Student: The target is the transcriptional regulator HTH-type FeoC domain-containing protein from the PVC group: MISQIKKLLRERGPLSLRDLSLHFAMDPDALEPVLKLLVDKQQATVTLVGCSSKGCDGCSCTSLADMMVYKLAA

The starting antibody Fv, numbered sequentially along each chain, is: VH: QVQLVQSGAEVKKPGASVKVSCKASGYTSTNYLIHWVRQAPGQRLEWMGDILFSYGITGYNQKFKGRVTITRDTSASTAYMELSSLRSEDTAVYYCAREKSVDDVSWGQGTLVTVSS VL: DIVMTQSPLSLPVTPGEPASISCRSRQSLLDSSGNNLLAWYLQKPGQSPQLLIYKASDRLSGVPDRFSGSGSGTDFTLKISRVEAEDVGVYYCFQQLQLPYTFGGGTKLEIK

Predicted complex (target, then binder):
């Protein structure tokens, strides 16, 4: 799963926890610990984007999963 | 059920600092926000800031910038709010609230902080 | 900061009668998906705030259906169809669109 997440982020760029949850058909609370391993190893970064941010384009800002955006570390 | 238990009431002198704790129990995920909200006597609720618990990412109300620090201890399932350079107008009940979504919010019982000379 | 203005400040109501509380924001509270990021809270005497309504009109599970929220953008209303004694307290509107998140000034509901 780790390599699949890295591949997806490499191909599509930044994705929200919601986007990743839908792609892997996993509950956000089940997927987030896997993503945290990547962030803790500095292989990915997470940002919390607000509703007035361009990063929330077309998304709902009613859930934390919509507002947590991951990307590969440089 | 998730429960938030806050530390007890505090009495402080002007110029001191206070650190209020908020312990979450009955919960298995660390993916949530902890908000800090205060209410001075007879006044409206006032949002002070928050922390994304799993990563420690904070957001602050600029009104309190320089005086408020929000932290957490993941091993203790506890968030903290520290307010420095206390003034009498900081006398208030301080609440923590846990949020996963706009419809999934739980509140602590509140902590009275009294600042008097 | 998004200024939130409530009216009235105090609302005495005879039990069994309706109540209506207004909240106005200085800026639209719609997110990019069309959700109004506006909540209504009740703070009963001596208690922590409790959520009643989220997304302007959605009732939280367990909240009696005599409570209803309406409005969009900048103008919002909370209605109580038949006020009961347990409804006394201060009602706050709250926006979560933009930091810092802000509350209205409150409306104190009282039984007269």
């Amino acid at each position: 799963m780790i390599s699949q997440i890295k591949k997806l982020l490499r191909e599509r760029g930044p994705l929200s926890l919601r986007d990743l949850s839908l792609h892997f058909a996993m509950d956000p609370d089940a997927l987030e610990p896997v993503l945290k391993l990547l962030v803790d190893k500095q292989q990915a970064t997470v940002t919390l984007v607000g509703c007035s941010s361009k990063g929330c384009d077309g998304c709902s800002c009613t859930s934390l999963a919509d507002m947590m955006v991951y990307k590969l570390a440089a | 059920q998730v429960q938030l238990v806050q530390s007890g009431a505090e009495v402080k002198k002007p110029g001191a600092s206070v650190k209020v704790s908020c312990k979450a129990s009955g919960y298995t995920s660390t993916n949530y926000l902890i908000h800090w909200v205060r209410q001075a006597p007879g006044q409206r609720l006032e949002w002070m800031g928050d922390i994304l618990f799993s990563y420690g990412i904070t957001g602050y109300n600029q009104k309190f910038k320089g005086r408020v620090t929000i932290t957490r201890d993941t091993s203790a399932s506890t968030a903290y709010m520290e307010l420095s350079s206390l003034r009498s107008e900081d006398t208030a009940v301080y609440y923590c609230a846990r949020e996963k979504s706009v419809d999934d919010v739980s509140w602590g019982q509140g902590t009275l902080v009294t600042v008097s000379s | 900061d998004i200024v939130m203005t409530q009216s009235p400040l105090s609302l005495p109501v005879t039990p069994g009668e309706p109540a209506s509380i207004s909240c106005r924001s200085r800026q639209s509270l719609l997110d990019s998906s069309g959700n109004n990021l506006l909540a209504w809270y009740l703070q009963k005497p001596g208690q922590s705030p409790q959520l009643l309504i989220y997304k302007a009109s959605d009732r939280l599970s367990g909240v009696p259906d005599r409570f209803s929220g309406s409005g969009s953008g900048t103008d919002f209303t909370l209605k109580i169809s038949r006020v009961e004694a347990e409804d006394v307290g201060v009602y706050y509107c709250f926006q979560q669109l933009q930091l810092p998140y802000t509350f209205g000034g409150g409306t104190k509901l009282e039984i007269k």

Tutor: All structures and binding effects here are computed estimates, untested by experiment.

Student: Does binding get worse or better with heavy-chain Leu33 to Thr, Leu52 to Tyr and Ile57 to Leu?

Tutor: Far worse, by prediction. In the parent sequence, Leu33 and Leu52 both rest against target Leu64, Leu52 also meets target Met68, and Ile57 grazes target Val46. The mutant cannot be placed reliably. Disturbed hydrophobic packing is plausible, but no single change can be blamed.

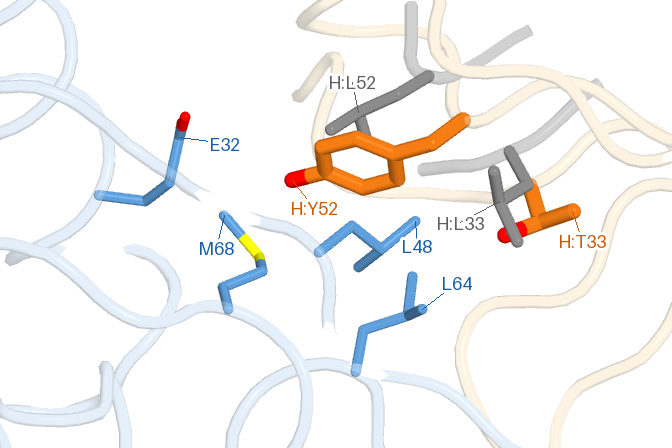
Heavy-chain Leu52 to Tyr and Leu33 to Thr near target Leu48, Leu64 and Met68, with old side chains gray, new ones orange and target residues blue. Each close-up shows one of several predicted models, with close polar atoms joined by dashes; some don't hold up in repeat predictions, and the text doesn't count them.

Student: Would light-chain Leu37 to Ala disrupt binding?

Tutor: Yes, predicted binding weakens. Leucine lies against target Cys61, which alanine seems too short to reach. Light-chain Asn35 also loses its packing against target Thr62.

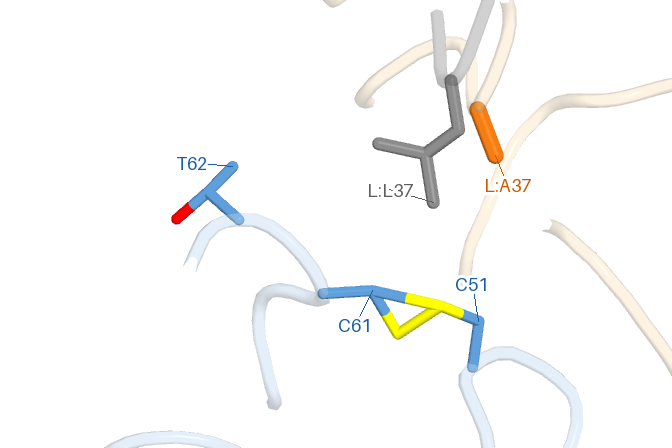
Light-chain Leu37 to Ala beside target Cys51, Cys61 and Thr62.

Student: What's the verdict on heavy-chain Ser101 to Arg with light-chain Asp31 to Asn and Ser33 to Ala?

Tutor: Unfavourable, with weaker predicted binding. Arg101 still meets target Ser63, but the light-chain changes remove hydrogen bonds to the target backbone from Gly58 through Cys61, and light-chain Leu37 leaves Cys61. Those losses probably outweigh new packing between heavy-chain Ile57 and target Val46.

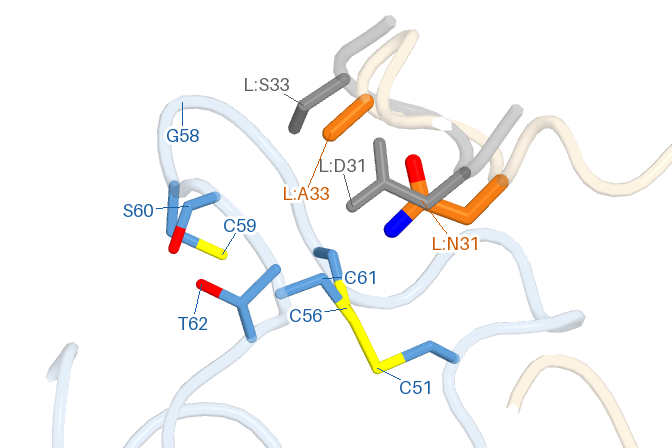
Light-chain Asp31 to Asn and Ser33 to Ala along target Gly58 through Cys61.

Student: In the model, does heavy-chain Tyr32 to Phe tighten or loosen the complex?

Tutor: Neither; it is about the same. Either ring only brushes target Leu64, so the hydroxyl appears dispensable. Heavy-chain Ser54 loses contact with target Lys36 at no evident cost. The parent sequence keeps tyrosine.

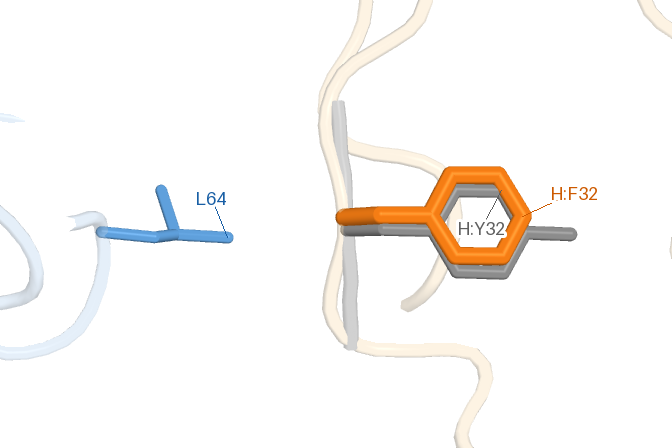
Heavy-chain Tyr32 to Phe beside target Leu64.

Student: If we introduce heavy-chain Tyr55 to Ser, should we expect improvement?

Tutor: No, expect a steep decline. Tyrosine hydrogen-bonds to target Glu32 and Tyr70 while nestling against Lys36, Val39, Val46 and Met68. No dependable complex emerges with serine, presumably because its hydroxyl comes without the ring's reach and bulk.

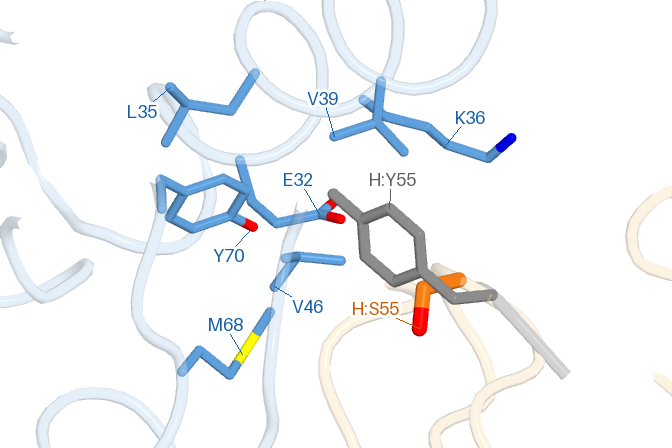
Heavy-chain Tyr55 to Ser among target Glu32, Lys36, Val39 and Tyr70.

Student: Is binding worse or better with heavy-chain Leu33 to Tyr?

Tutor: Much worse, the prediction says. Leucine fits against target Leu64, whereas this mutant has no trustworthy placement. The aromatic ring may be too large for that space.

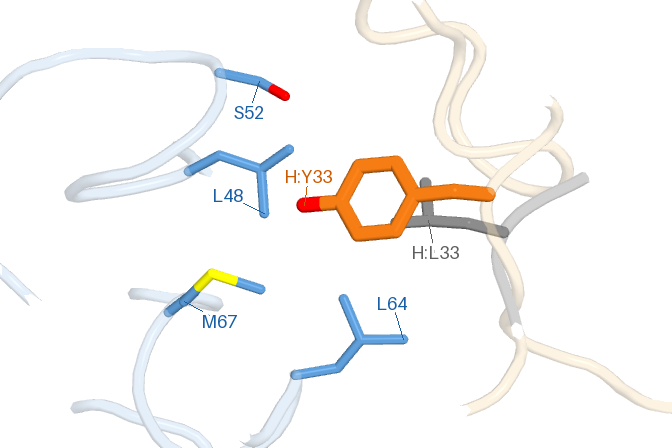
Heavy-chain Leu33 to Tyr near target Leu48, Leu64 and Met67.

Student: Would heavy-chain Tyr55 to His disrupt binding?

Tutor: Yes, modelled binding weakens. Histidine keeps the hydrogen bond to target Glu32 and packing against Lys36, Val39 and Val46, but loses Tyr70 and Met68. Heavy-chain Arg72 also ends up near the similarly charged target Lys36. A smaller ring seems a partial substitute, costing less than serine.

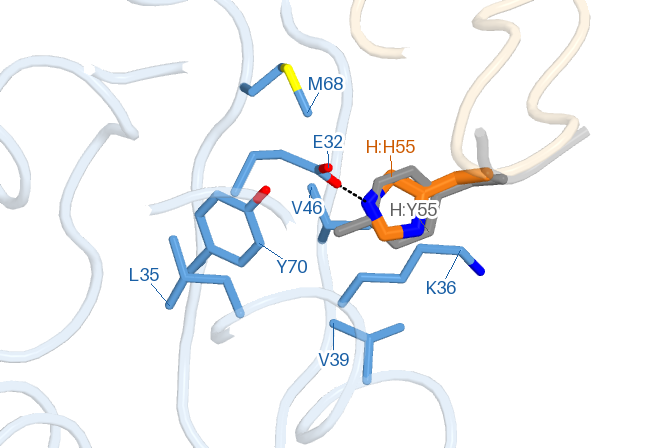
Heavy-chain Tyr55 to His among target Glu32, Lys36, Met68 and Tyr70.

Student: What's the verdict on light-chain Tyr101 to Thr?

Tutor: Favourable: predicted binding improves, and this mutant becomes the parent sequence. Tyrosine only skims target Met67, threonine makes no lasting contact, and light-chain Ser32 loses a hydrogen bond to the backbone of target Cys56. These contacts don't explain the gain.

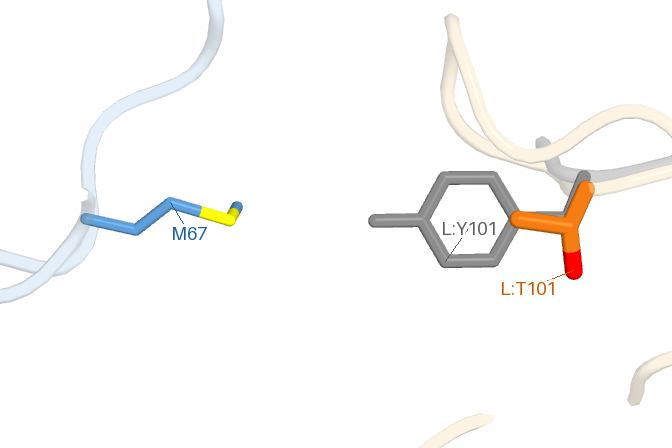
Light-chain Tyr101 to Thr near target Met67.

Student: Do heavy-chain Leu52 to Met and Val102 to Ala, with light-chain Ser33 to Pro, tighten or loosen the modelled complex?

Tutor: They loosen it greatly. Both heavy-chain positions keep their contacts, and methionine adds target Leu48. Proline, however, cannot donate hydrogen bonds, and merely rests on the target loop where serine bonds to the backbone of Gly58, Cys59 and Ser60. Light-chain Asn35 also loses its bond to Ser60. That makes proline a suspect, though it isn't isolated.

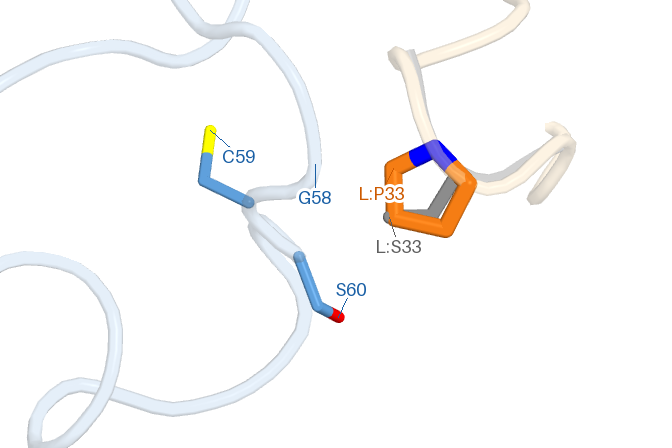
Light-chain Ser33 to Pro beside target Gly58, Cys59 and Ser60.

Student: Should we expect improvement from heavy-chain Ser101 to Ile?

Tutor: No, expect a decline. Isoleucine keeps serine's contact with target Ser63 and adds Thr62, so lost packing isn't the explanation. Perhaps a branched, greasy side chain suits this polar stretch poorly.

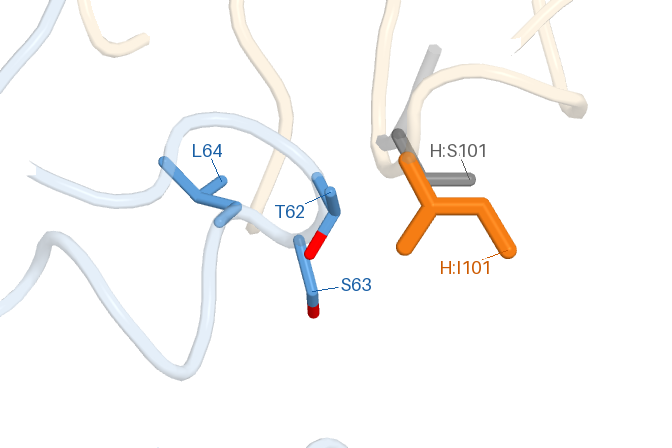
Heavy-chain Ser101 to Ile beside target Thr62, Ser63 and Leu64.

Student: Is binding worse or better with heavy-chain Asn31 to Ala and Ser101 to Ile, plus light-chain Ser32 to Asp?

Tutor: Worse, in the model. Ala31 still touches target Glu32 and Met68, and Ile101 still touches Ser63. Light-chain Asp32 gives up serine's hydrogen bond to the backbone of target Cys59 and brings negative charge near target Asp57. Repulsion may contribute, but the isoleucine is already unfavourable alone.

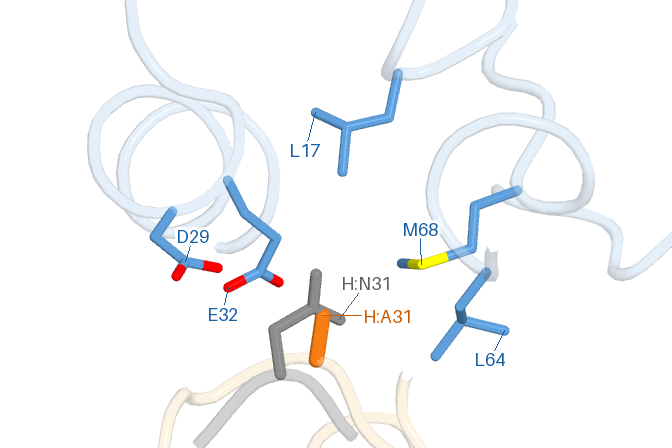
Heavy-chain Asn31 to Ala near target Asp29, Glu32 and Met68.

Student: Would heavy-chain Ser29 to Lys and Lys100 to Arg, with light-chain Asp31 to Lys, disrupt binding?

Tutor: No, they enhance predicted binding, and all join the parent sequence. Heavy-chain Lys29 replaces a hydrogen bond to target Asp29 with a salt bridge. Arg100 preserves its position's salt bridge to that aspartate and backbone hydrogen bond to target Leu64. Light-chain Lys31 trades a hydrogen bond to the target backbone at Cys61 for bonds at Cys51 and Cys56, while lying against these cysteines and Cys59. Charge pairing and longer reach may both help, but their shares can't be separated.

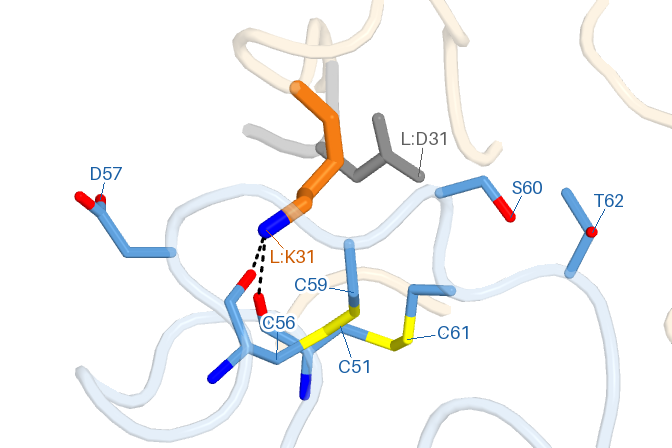
Light-chain Asp31 to Lys among target Cys51, Cys56, Cys59 and Cys61.

Student: What's the verdict on heavy-chain Arg100 to His?

Tutor: Unfavourable, with weaker binding expected. The backbone bond to target Leu64 survives, but the mostly neutral histidine forms no salt bridge with target Asp29, and heavy-chain Lys29 stops packing there. This suggests a long, positive side chain matters.

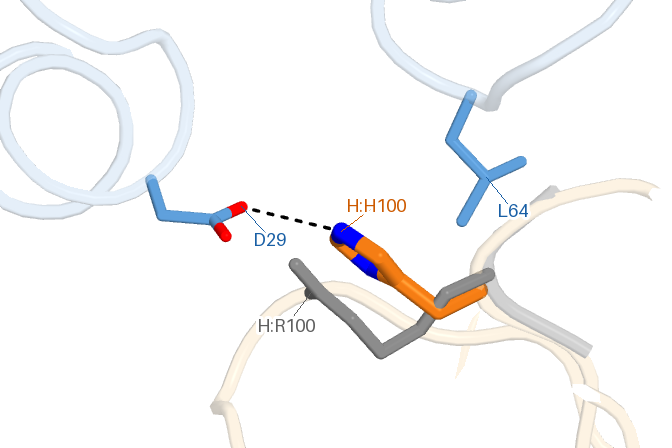
Heavy-chain Arg100 to His beside target Asp29 and Leu64.

Student: Do heavy-chain Leu52 to Asp and Arg100 to Ser, with light-chain Lys55 to Arg, tighten or loosen the modelled complex?

Tutor: They loosen it severely, leaving no credible arrangement to inspect. In the parent sequence, Leu52 covers target Leu64 and Met68, Arg100 pairs with target Asp29, and Lys55 touches target Thr62. Putting charge on a hydrophobic patch and removing a salt bridge could both hurt.

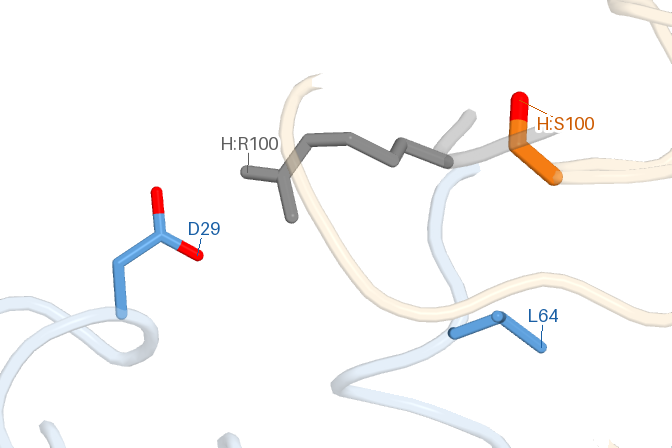
Heavy-chain Arg100 to Ser beside target Asp29 and Leu64.

Student: Should we expect improvement from heavy-chain Tyr55 to Gln and Ser101 to Ile, plus light-chain Leu97 to Gln?

Tutor: No, expect a large decline. The new contacts are too uncertain to describe. Leu97 only grazes target Cys51 and Ser52 in the parent sequence, so likelier causes are losing the ring against the target helix and placing isoleucine by target Ser63.

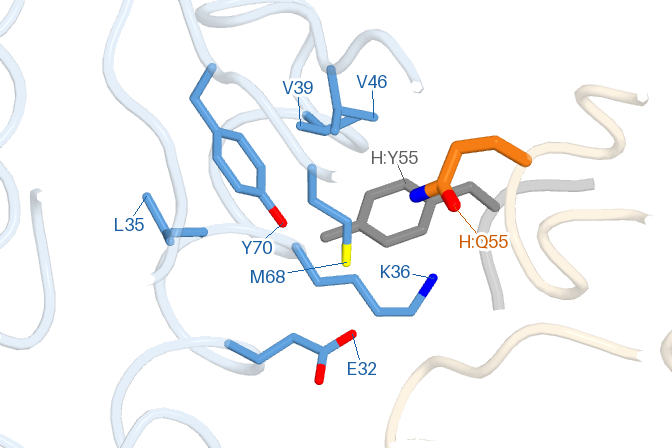
Heavy-chain Tyr55 to Gln among target Glu32, Lys36, Val39 and Tyr70.

Student: Is binding worse or better with heavy-chain Tyr32 to Phe and Leu33 to Val, plus light-chain Asn35 to Tyr?

Tutor: Far worse, as computed. The shorter Val33 keeps target Leu64 but loses Leu48. Tyr35 replaces a hydrogen bond to the backbone of target Ser60 with packing, and light-chain Leu37 loses target Cys61. Phe32 still skims target Leu64 and is neutral alone in an earlier parent sequence, so suspicion falls on the other changes.

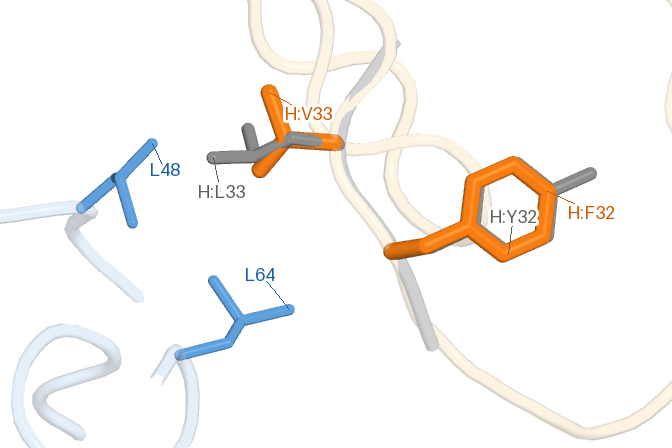
Heavy-chain Leu33 to Val and Tyr32 to Phe near target Leu48 and Leu64.

Student: Which design is best overall?

Tutor: The one carrying heavy-chain Ser29 to Lys and Lys100 to Arg, with light-chain Asp31 to Lys and Tyr101 to Thr. Its interface is confidently modelled, and its predicted binding is far better than at the start: VH: QVQLVQSGAEVKKPGASVKVSCKASGYTKTNYLIHWVRQAPGQRLEWMGDILFSYGITGYNQKFKGRVTITRDTSASTAYMELSSLRSEDTAVYYCARERSVDDVSWGQGTLVTVSS VL: DIVMTQSPLSLPVTPGEPASISCRSRQSLLKSSGNNLLAWYLQKPGQSPQLLIYKASDRLSGVPDRFSGSGSGTDFTLKISRVEAEDVGVYYCFQQLQLPTTFGGGTKLEIK

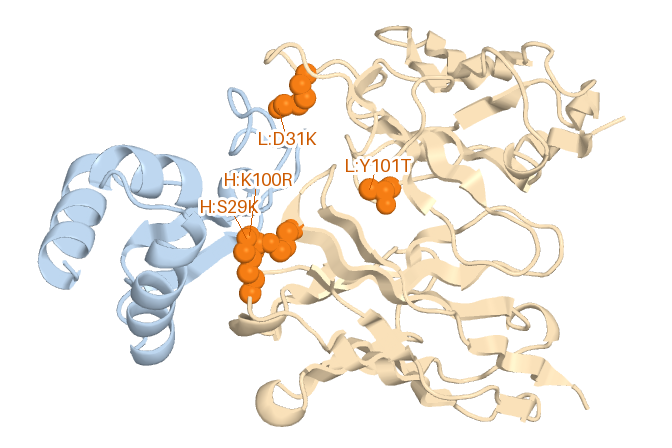
The final complex, with the target pale blue, the binder pale orange and side chains that differ from the start as orange spheres.

Student: So what does this target want from a binder?

Tutor: On the heavy chain, the predictions favour tyrosine at 55, packed between the target's helix and strands and bonded to its Glu32 and Tyr70. They favour leucines at 33 and 52 over target Leu48, Leu64 and Met68, and a long, positive side chain at 100, perhaps also 29, facing target Asp29.

On the light chain, they favour Leu37 against the target's cysteine-rich loop and side chains that hydrogen-bond to that loop's backbone, such as Lys31 and Asn35. Threonine is preferred to tyrosine at 101, for unclear reasons.

They argue against shrinking heavy-chain Tyr55 or light-chain Leu37, putting tyrosine at heavy-chain 33, neutralising heavy-chain 100, or enlarging heavy-chain Ser101, where extra contact brings no predicted benefit.